# Editing a nanobody against a GYD domain-containing protein

A binder on a helical surface must cover exposed hydrocarbon while finding partners for the polar groups it shields from water. This site, on a GYD domain-containing protein from Acidimicrobiales, mixed the two: leucines and alanines lay among glutamates, glutamines and an arginine, on helices and adjoining loops.

Target sequence: MPKAVMFGKYSTEAWKGAVEQGATARETQVRALFESLGASLDGFYMLPGGDWDFMLMVDVPGADTLAAVKKAVSPTGAVVAQDTRVIMTAAEFDASGSGSYNAPNG

Starting nanobody: QVQLQESGGGLVQAGGSLRLSCAASGNSVSGMLMGWYRQAPGKEREFVAGILLEYSNPADSVKGRFTISRDNAKNTVYLQMNSLKPEDTAVYYCAAIDLPRNLTYWGQGTQVTVSS

Predicted starting complex, target first:
């Protein structure tokens, strides 16, 4: 199952929720969200510095699931910006699409 | 400040159908992530189906048999359960998740018993 990393930025209201109810409670809700969309949460991290507020790692069946998350979450107003990347392990990268180059003296 | 009340549970023979309802009061749930979960005796609570806006997903174990839907005008979420099996026997819980406020509301649960 493909893996993605998502960086996100909370609205003021979502920040209040994270402080008042706890980041652990937020992680539980994020896990429920991905389950409802056919994905699974591997990790959830609060980011104390920089422009992003959280980073999460998720196993998704495909890019259409990532699009569904964006379409479903954006109207709620909880996440005001996001940057999502599909990721691979080094071994997965090495195994993808490999071919041979036959050098003249090789 | 959302209260959830499940209804529609009961005893049904294998192969039968039930429709569970989750009526919400106190505030609108139209923008919330709504879900059904179940807990069989001696087991942990497990995901059954979830819905957010137009997007829904049943758990693999009930895919093709259970359907979640919502009626925002009635502030109510439904779980249509078809082709019921004895392994579906559990207490079914409705949950409403207010993502911006980081709040989760649970119902009291309704018993579903599927006899063979």
């Amino acid at each position: 199952m493909p893996k993605a990393v998502m960086f996100g930025k909370y609205s003021t209201e979502a920040w209040k929720g994270a402080v008042e109810q706890g980041a652990t409670a937020r992680e539980t809700q994020v896990r429920a969200l991905f389950e409802s969309l056919g994905a699974s949460l591997d990790g959830f991290y609060m980011l104390p510095g920089g422009d992003w507020d959280f980073m999460l790692m998720v196993d998704v069946p495909g890019a259409d699931t990532l699009a569904a998350v964006k379409k479903a979450v954006s109207p709620t107003g909880a996440v005001v910006a996001q940057d999502t990347r599909v990721i691979m392990t080094a071994a997965e990268f090495d195994a993808s699409g490999s071919g041979s180059y036959n050098a003249p003296n090789g | 400040q959302v209260q959830l009340q499940e209804s529609g549970g009961g005893l049904v023979q294998a192969g039968g159908s039930l429709r569970l309802s989750c009526a919400a009061s106190g505030n609108s749930v139209s923008g919330m992530l709504m879900g059904w979960y179940r807990q069989a005796p001696g087991k942990e609570r497990e995901f059954v189906a979830g819905i957010l806006l137009e997007y829904s997903n049943p758990a693999d174990s009930v895919k093709g048999r259970f359907t979640i839907s919502r009626d925002n005008a009635k502030n109510t979420v439904y779980l249509q359960m078809n082709s019921l099996k004895p392994e579906d026997t559990a207490v079914y819980y409705c949950a409403a998740i207010d993502l911006p406020r980081n709040l989760t509301y649970w119902g009291q649960g309704t018993q579903v018993t599927v006899s063979s």

Residues are numbered sequentially along each chain, without an antibody numbering scheme. All structures and binding outcomes were computed, and none was checked by experiment.

The nanobody's CDR1, CDR2 and framework initially met the target around Ala32 to Leu37, Ala68 and Ala72, while CDR3 reached Glu13, Gly17 to Gln29, Thr76 and Ala78. Edits always refer to the binder, and each mutant was built from, and compared with, the best design so far.

## Tyr55His + Arg101Asn

Tyr55 in CDR2 rested on the target's Leu37 and Ala68, and Arg101 in CDR3 formed a salt bridge with its Glu13. With these edits, recognition was predicted to deteriorate. His55 kept both neighbors, but neutral Asn101 lost the bridge. That loss was a plausible cause, though the more polar histidine may have contributed.

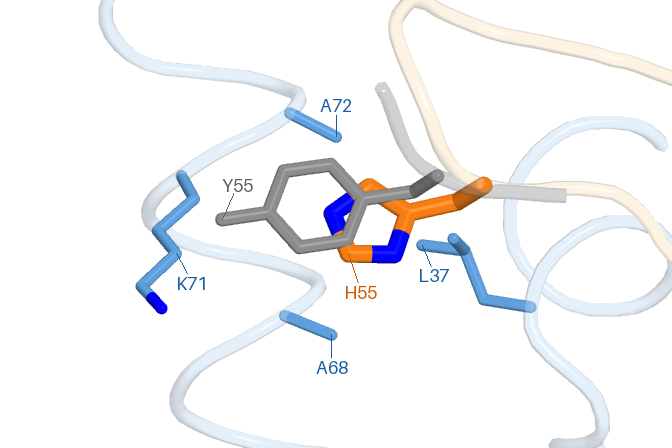
Tyr55His near the target's Leu37 and Ala68, with the old side chain gray, the new one orange and target residues blue. In every panel, a dashed line is a polar contact in that particular model; the text counts only contacts that most of the models share.

## Ser56Asn

Ser56 in CDR2 only grazed the target's Ser36. The modelled effect on binding was about neutral. Asn56 was equally peripheral, so the exchange probably mattered little, and it was not kept.

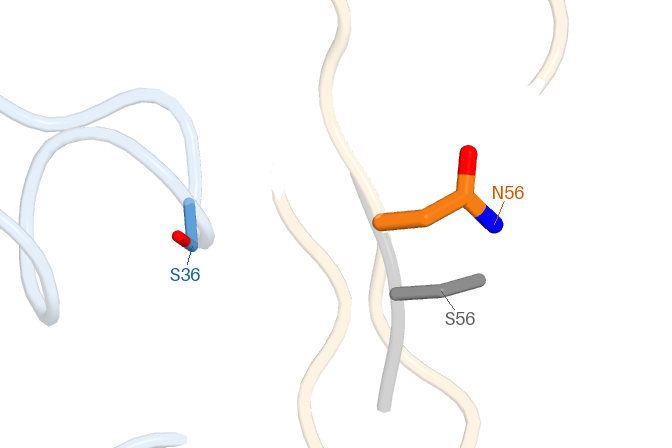
Ser56Asn beside the target's Ser36.

## Tyr55Thr

Tyr55 spanned the target's Leu37 and Ala68. The computation gave weaker binding for threonine. It touched Leu37 but lost Ala68, suggesting that a short, partly polar side chain covered too little of this nonpolar patch.

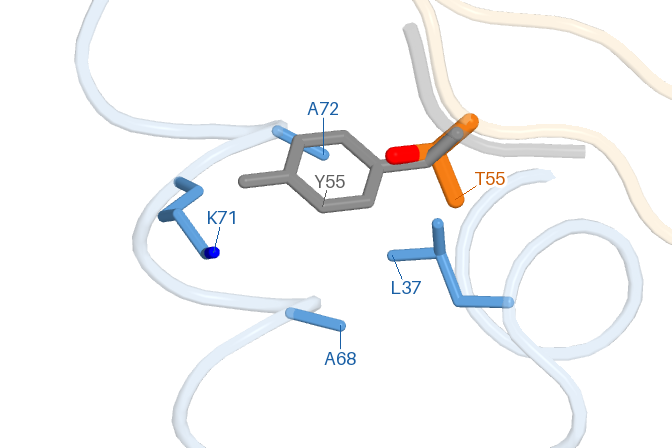
Tyr55Thr with the target's Leu37 and Ala68.

## Leu99Glu

Leu99 in CDR3 lay against the target's Gln29 and hydrogen-bonded through its backbone to Arg26. Introducing glutamate was expected to lower binding sharply. No reliable binding arrangement emerged. Despite the nearby arginine, the position probably needed hydrocarbon, since removing water from a carboxylate is costly.

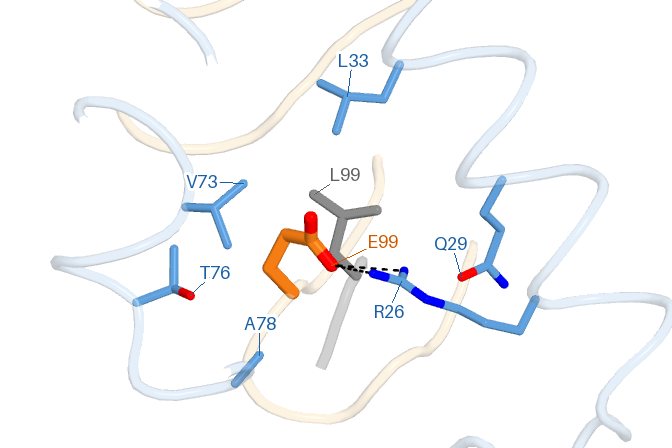
Leu99Glu among the target's Arg26, Gln29, Leu33 and Val73.

## Leu33Val + Asp98Gln

The binder's Leu33, in CDR1, touched the target's Ala32 and Leu33, while Asp98 in CDR3 brushed Gln29. Bearing these substitutions, the binder was predicted to bind less strongly. It shifted on the surface: Val33 met the target's Leu33, Ser36 and Leu37, and Gln98 had no steady partner. The binder's Asn57 lost its hydrogen bond to the Glu35 backbone, a loss that new contacts elsewhere apparently did not repay.

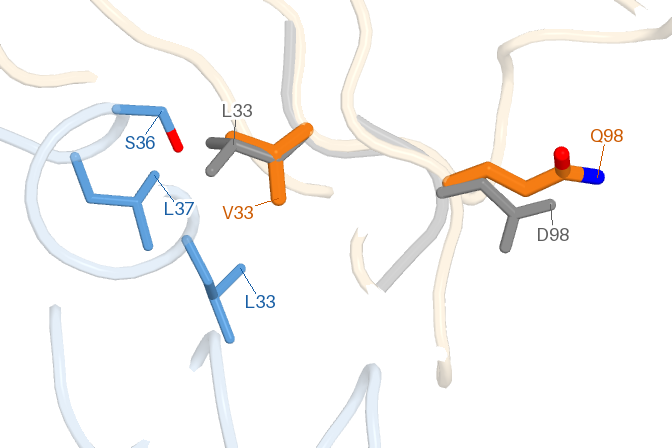
Leu33Val + Asp98Gln near the target's Leu33, Ser36 and Leu37, with the old binder laid onto the new pose.

## Leu53Gln + Ser56His

In CDR2, Leu53 touched the target's Ala72 and Ser56 skimmed its Ser36. Recognition was predicted to continue essentially unaltered. Gln53 kept the contact and added a hydrogen bond to the Ala72 backbone, while His56 stayed marginal. The new bond may merely have replaced one to water. Neither edit was retained.

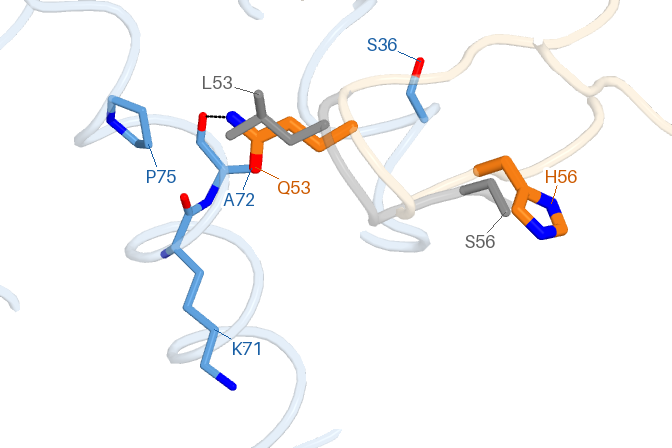
Leu53Gln + Ser56His with the target's Ser36 and Ala72.

## Gly50Arg + Leu99Arg

Gly50 in CDR2 lay at the fringe of the target's Ser36, and Leu99 engaged Arg26 and Gln29. The computed effect was severely detrimental, leaving no dependable pose. Arg99 would bring positive charge near the target's Arg26, and Arg50 would add bulk where there had been no side chain. Either could have been responsible.

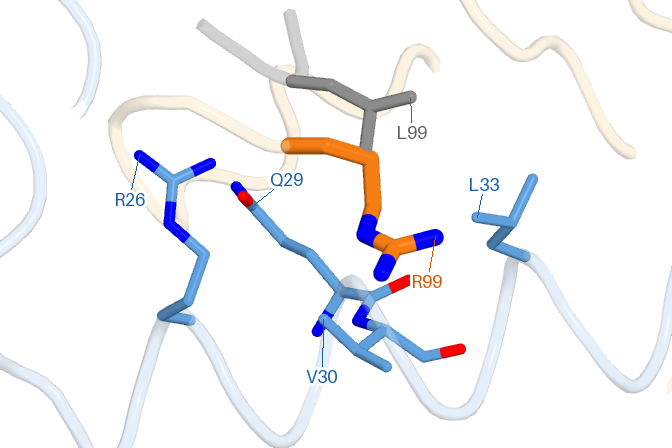
Leu99Arg laid onto the earlier design's pose, near the target's Arg26, Gln29 and Leu33.

## Leu52Ala + Thr104Asn

Leu52 in CDR2 leaned on the target's Ala72, and Thr104 in CDR3 hydrogen-bonded to its Gln29. Far weaker binding was computed, and the binder could not be placed with confidence. Alanine presumably left a gap, while asparagine may have altered the hydrogen-bond geometry.

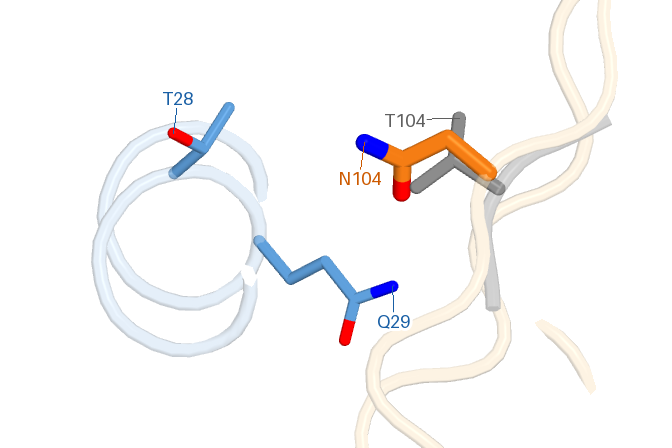
Thr104Asn laid onto the earlier design's pose, beside the target's Thr28 and Gln29.

## Gly50Pro + Leu53Phe

Gly50 scarcely reached the target's Ser36, and Leu53 sat against Ala72. Introducing this pair was predicted to lower binding greatly, and no convincing complex formed. Proline may have distorted the strand leading into CDR2, or phenylalanine may have crowded the target helix.

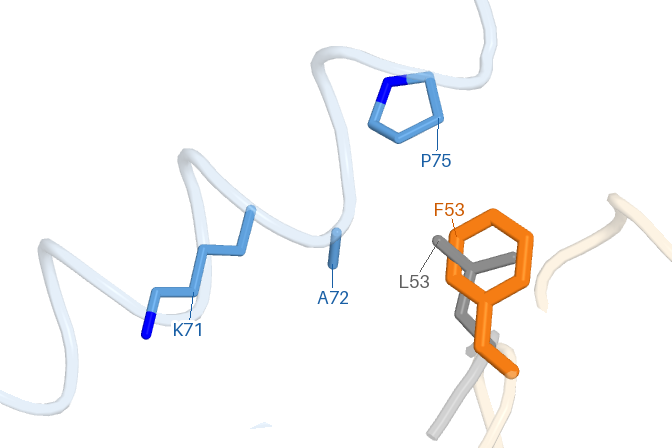
Leu53Phe laid onto the earlier design's pose, near the target's Lys71, Ala72 and Pro75.

## Pro100Leu

Pro100 in CDR3 touched the target's Thr76 and Ala78, and its backbone hydrogen-bonded to Arg26. Bearing leucine, the binder bound more strongly in the model. Leu100 preserved those interactions and also reached Glu13, Ala14 and Gly77. Its longer hydrocarbon side chain probably filled space between helix and loop that proline left open. The edit was carried forward.

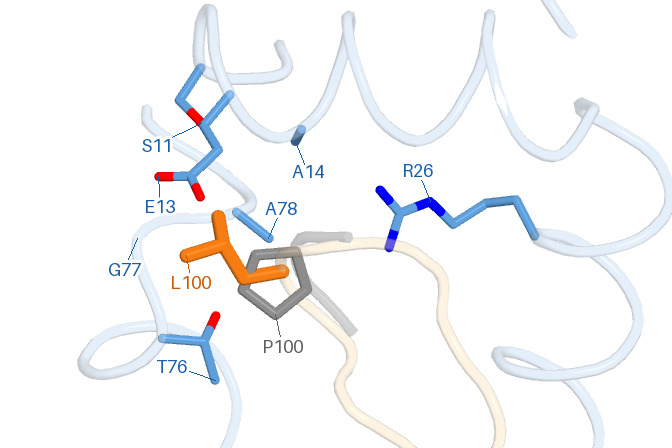
Pro100Leu among the target's Glu13, Ala14, Thr76, Gly77 and Ala78.

## Leu52Ile + Pro58Ala

Leu52 contacted the target's Ala72, whereas Pro58, also in CDR2, had no lasting partner. Recognition was predicted to improve. Ile52 touched the target's Leu33 as well as Ala72, and Ala58 remained uninvolved. Isoleucine's different branching may have fitted better, although removing proline could also have relaxed the loop. Both edits joined the best design so far.

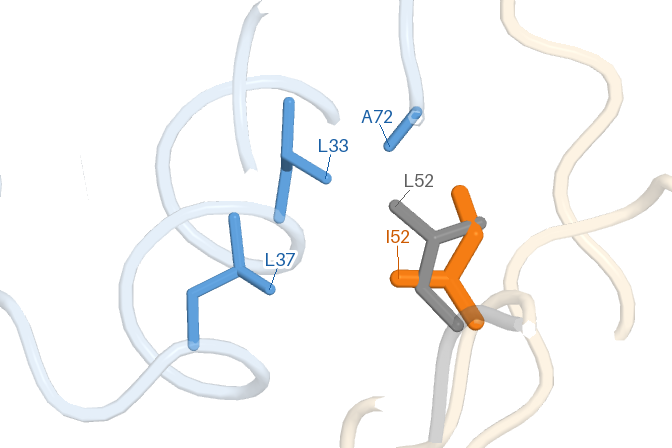
Leu52Ile with the target's Leu33, Leu37 and Ala72.

## Leu33Glu + Leu100Trp

The binder's Leu33 covered the target's Ala32 and Leu33, while Leu100 lay against Glu13, Ala14 and Ala78. The predicted effect was strongly detrimental, with no trustworthy pose. A carboxylate facing hydrocarbon and an oversized indole were both plausible causes.

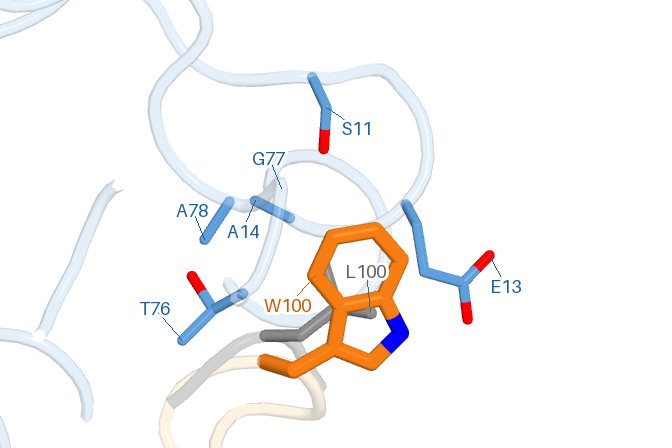
Leu100Trp near the target's Glu13, Ala14, Thr76 and Ala78.

## Tyr55Leu + Ile97Phe

Tyr55 now touched the target's Leu37, Ala68 and Lys71, and Ile97 in CDR3 met Gln29. The computation gave tighter binding. Leu55 gave up Lys71 but, unlike threonine, held both nonpolar neighbors, while Phe97 extended to Ala32. The binder's Asp98 gained a backbone hydrogen bond to Gln29, and its Leu53 left Ala72. Better nonpolar coverage was the likely reason, though neither edit was tested alone. Both were carried forward.

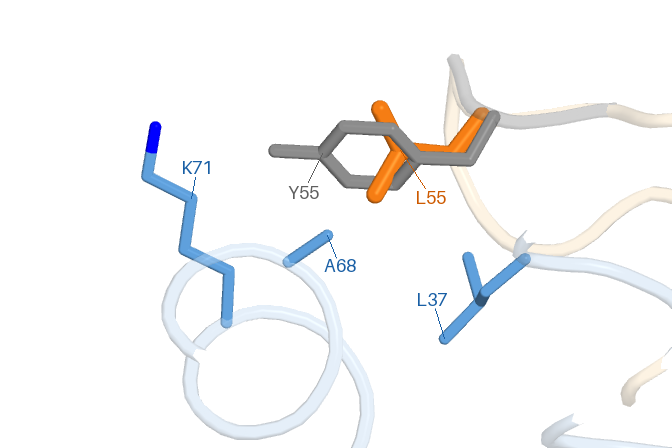
Tyr55Leu with the target's Leu37, Ala68 and Lys71.

## Leu100Ile + Leu103Ser

Leu100 now contacted the target's Glu13, Gly77 and Ala78. Leu103, also in CDR3, covered Gln21 and made a backbone hydrogen bond to Gln29. Introducing these edits was expected to lower binding. The backbone bonds survived, but Ile100 exchanged Gly77 and Ala78 for Thr76, and Ser103 lost Gln21. Poorer side-chain packing probably explained the decline.

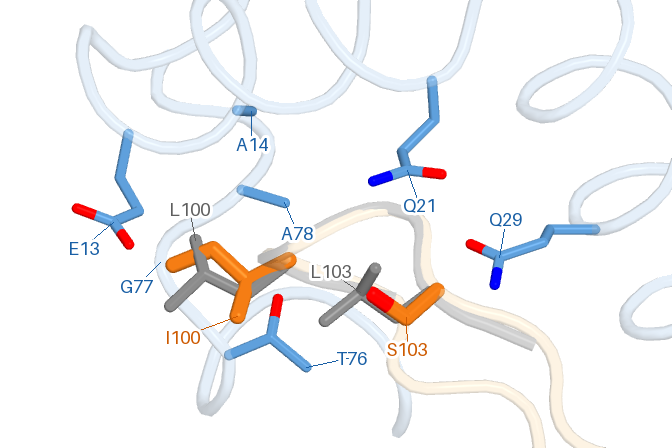
Leu100Ile + Leu103Ser with the target's Glu13, Gln21, Thr76 and Ala78.

## Leu100Tyr + Leu103Glu

Leu100 sat by the target's Glu13, Gly77 and Ala78, and Leu103 by Gln21. Bearing these substitutions, the binder was predicted to bind far less strongly. Tyr100 kept those neighbors but lost the backbone hydrogen bond to Arg26, perhaps because its ring displaced the loop. Glu103 no longer covered Gln21.

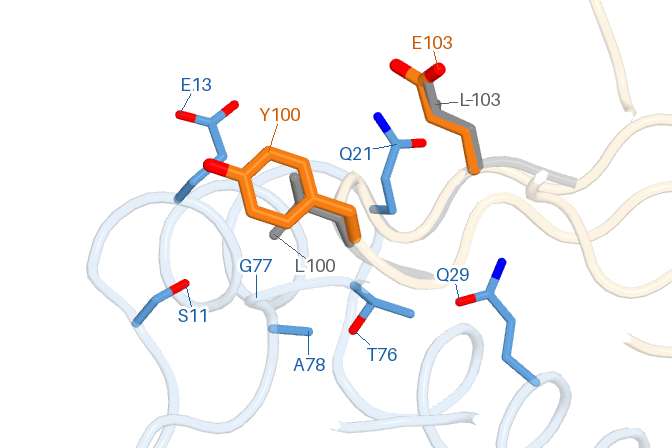
Leu100Tyr + Leu103Glu with the target's Glu13, Gln21, Gly77 and Ala78.

## Leu100Asp + Leu103Tyr

Leu100 linked the target's Glu13 to its Gly77 and Ala78, while Leu103 rested on Gln21. Recognition was predicted to deteriorate greatly. Tyr103 kept Gln21 and added a hydrogen bond to Glu20, but Asp100 touched only Thr76, and the framework and CDR2 lost contacts. Repulsion between aspartate and Glu13 may have outweighed any gain.

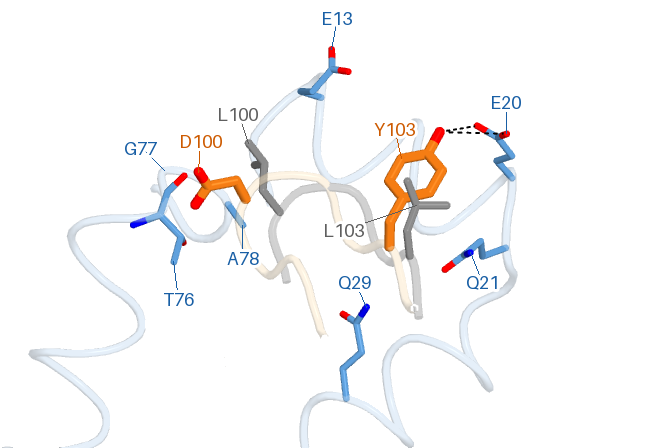
Leu100Asp + Leu103Tyr with the target's Glu13, Glu20, Gln21 and Thr76.

## Phe97Leu + Leu99Tyr

Phe97 covered the target's Gln29 and Ala32, and Leu99 met Gln29 and Thr76. The modelled effect was heavily detrimental. Leu97 lost Ala32, Tyr99 exchanged Thr76 for Val73, and neighboring Leu100 lost its hydrogen bond to Arg26. The larger residue at 99 may have pushed CDR3 out of position.

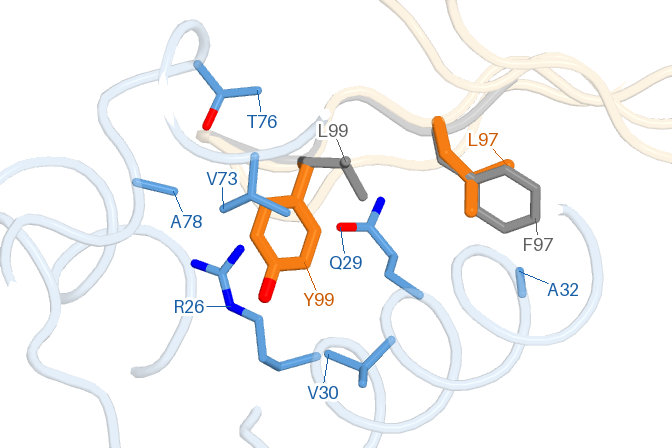
Phe97Leu + Leu99Tyr with the target's Gln29, Ala32, Val73 and Thr76.

## Leu33Phe + Leu100Trp

The binder's Leu33 faced the target's Ala32 and Leu33, and Leu100 adjoined Glu13, Gly77 and Ala78. Much weaker binding was computed. Phe33 added Ser36, but Trp100 touched only Glu13 and Thr76 and lost the Arg26 hydrogen bond. The binder's Leu55 also left Ala68, suggesting that the added bulk unsettled the wider interface.

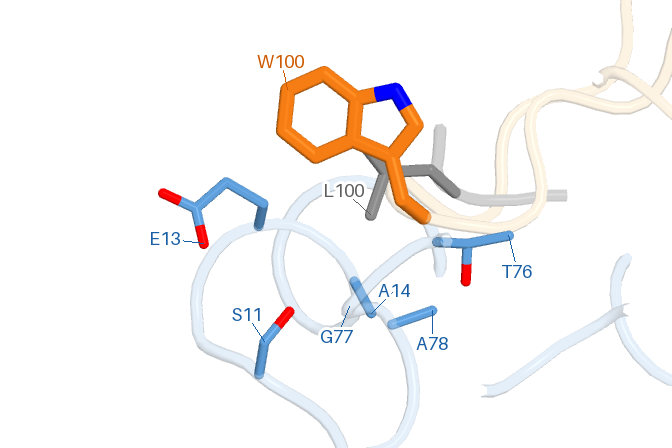
Leu100Trp beside the target's Glu13, Thr76, Gly77 and Ala78.

## Phe97Tyr + Leu100Pro

Phe97 lay over the target's Gln29 and Ala32, and Leu100 reached Glu13, Gly77 and Ala78. Introducing this pair was predicted to lower binding steeply. Tyr97 kept the same neighbors, whereas Pro100 retreated to Thr76 without the Arg26 hydrogen bond. Restoring proline likely undid the earlier gain, though tyrosine's hydroxyl may have added a cost.

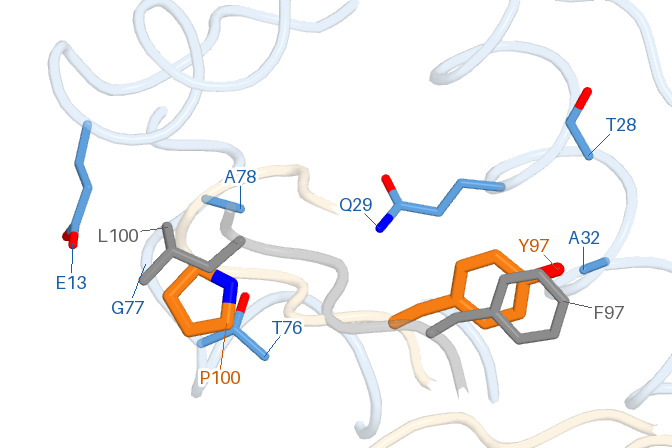
Phe97Tyr + Leu100Pro with the target's Gln29, Ala32, Thr76 and Ala78.

## The resulting design and what the target wants

The best design overall carried Leu52Ile + Tyr55Leu + Pro58Ala + Ile97Phe + Pro100Leu. Its interface was modelled with confidence, and its predicted binding was far better than at the start.

Final nanobody: QVQLQESGGGLVQAGGSLRLSCAASGNSVSGMLMGWYRQAPGKEREFVAGIILELSNAADSVKGRFTISRDNAKNTVYLQMNSLKPEDTAVYYCAAFDLLRNLTYWGQGTQVTVSS

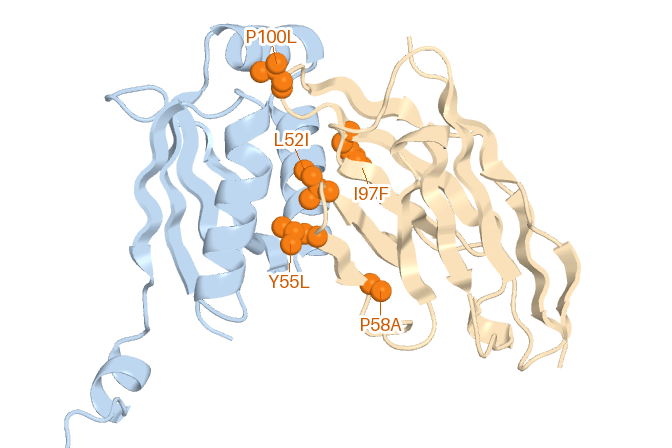
The whole final complex, with the target pale blue, the binder pale orange and side chains that differ from the start as orange spheres.

The predictions favored medium-sized aliphatic side chains on the target's nonpolar patches: the binder's Leu33 over Ala32 and Leu33, Ile52 between Leu33 and Ala72, and Leu55 across Leu37 and Ala68. In CDR3 they favored Phe97 over Gln29 and Ala32, Leu99 beside Gln29 and Thr76, Leu100 between Glu13 and Ala78, and Leu103 on Gln21. Of the gains, only Leu100 was established by a single edit.

The favored design also kept its polar anchors. Arg101 paired with the target's Glu13, Thr104 bonded to Gln29, and the CDR3 backbone engaged Arg26 and Gln29. Asn57 and Asn102, never edited, hydrogen-bonded to the target's backbone, and framework Phe47 lay against Glu35 and Ser36. Positions 53 and 56 tolerated the polar replacements tried.

The predictions argued against glutamate at 99 and threonine at 55. On the less certain evidence of paired edits, they also disfavored charge at 33, 100 or 103, aromatic bulk at 33, 99 or 100, shrinking 52 or 103, and replacing Gly50 or Arg101.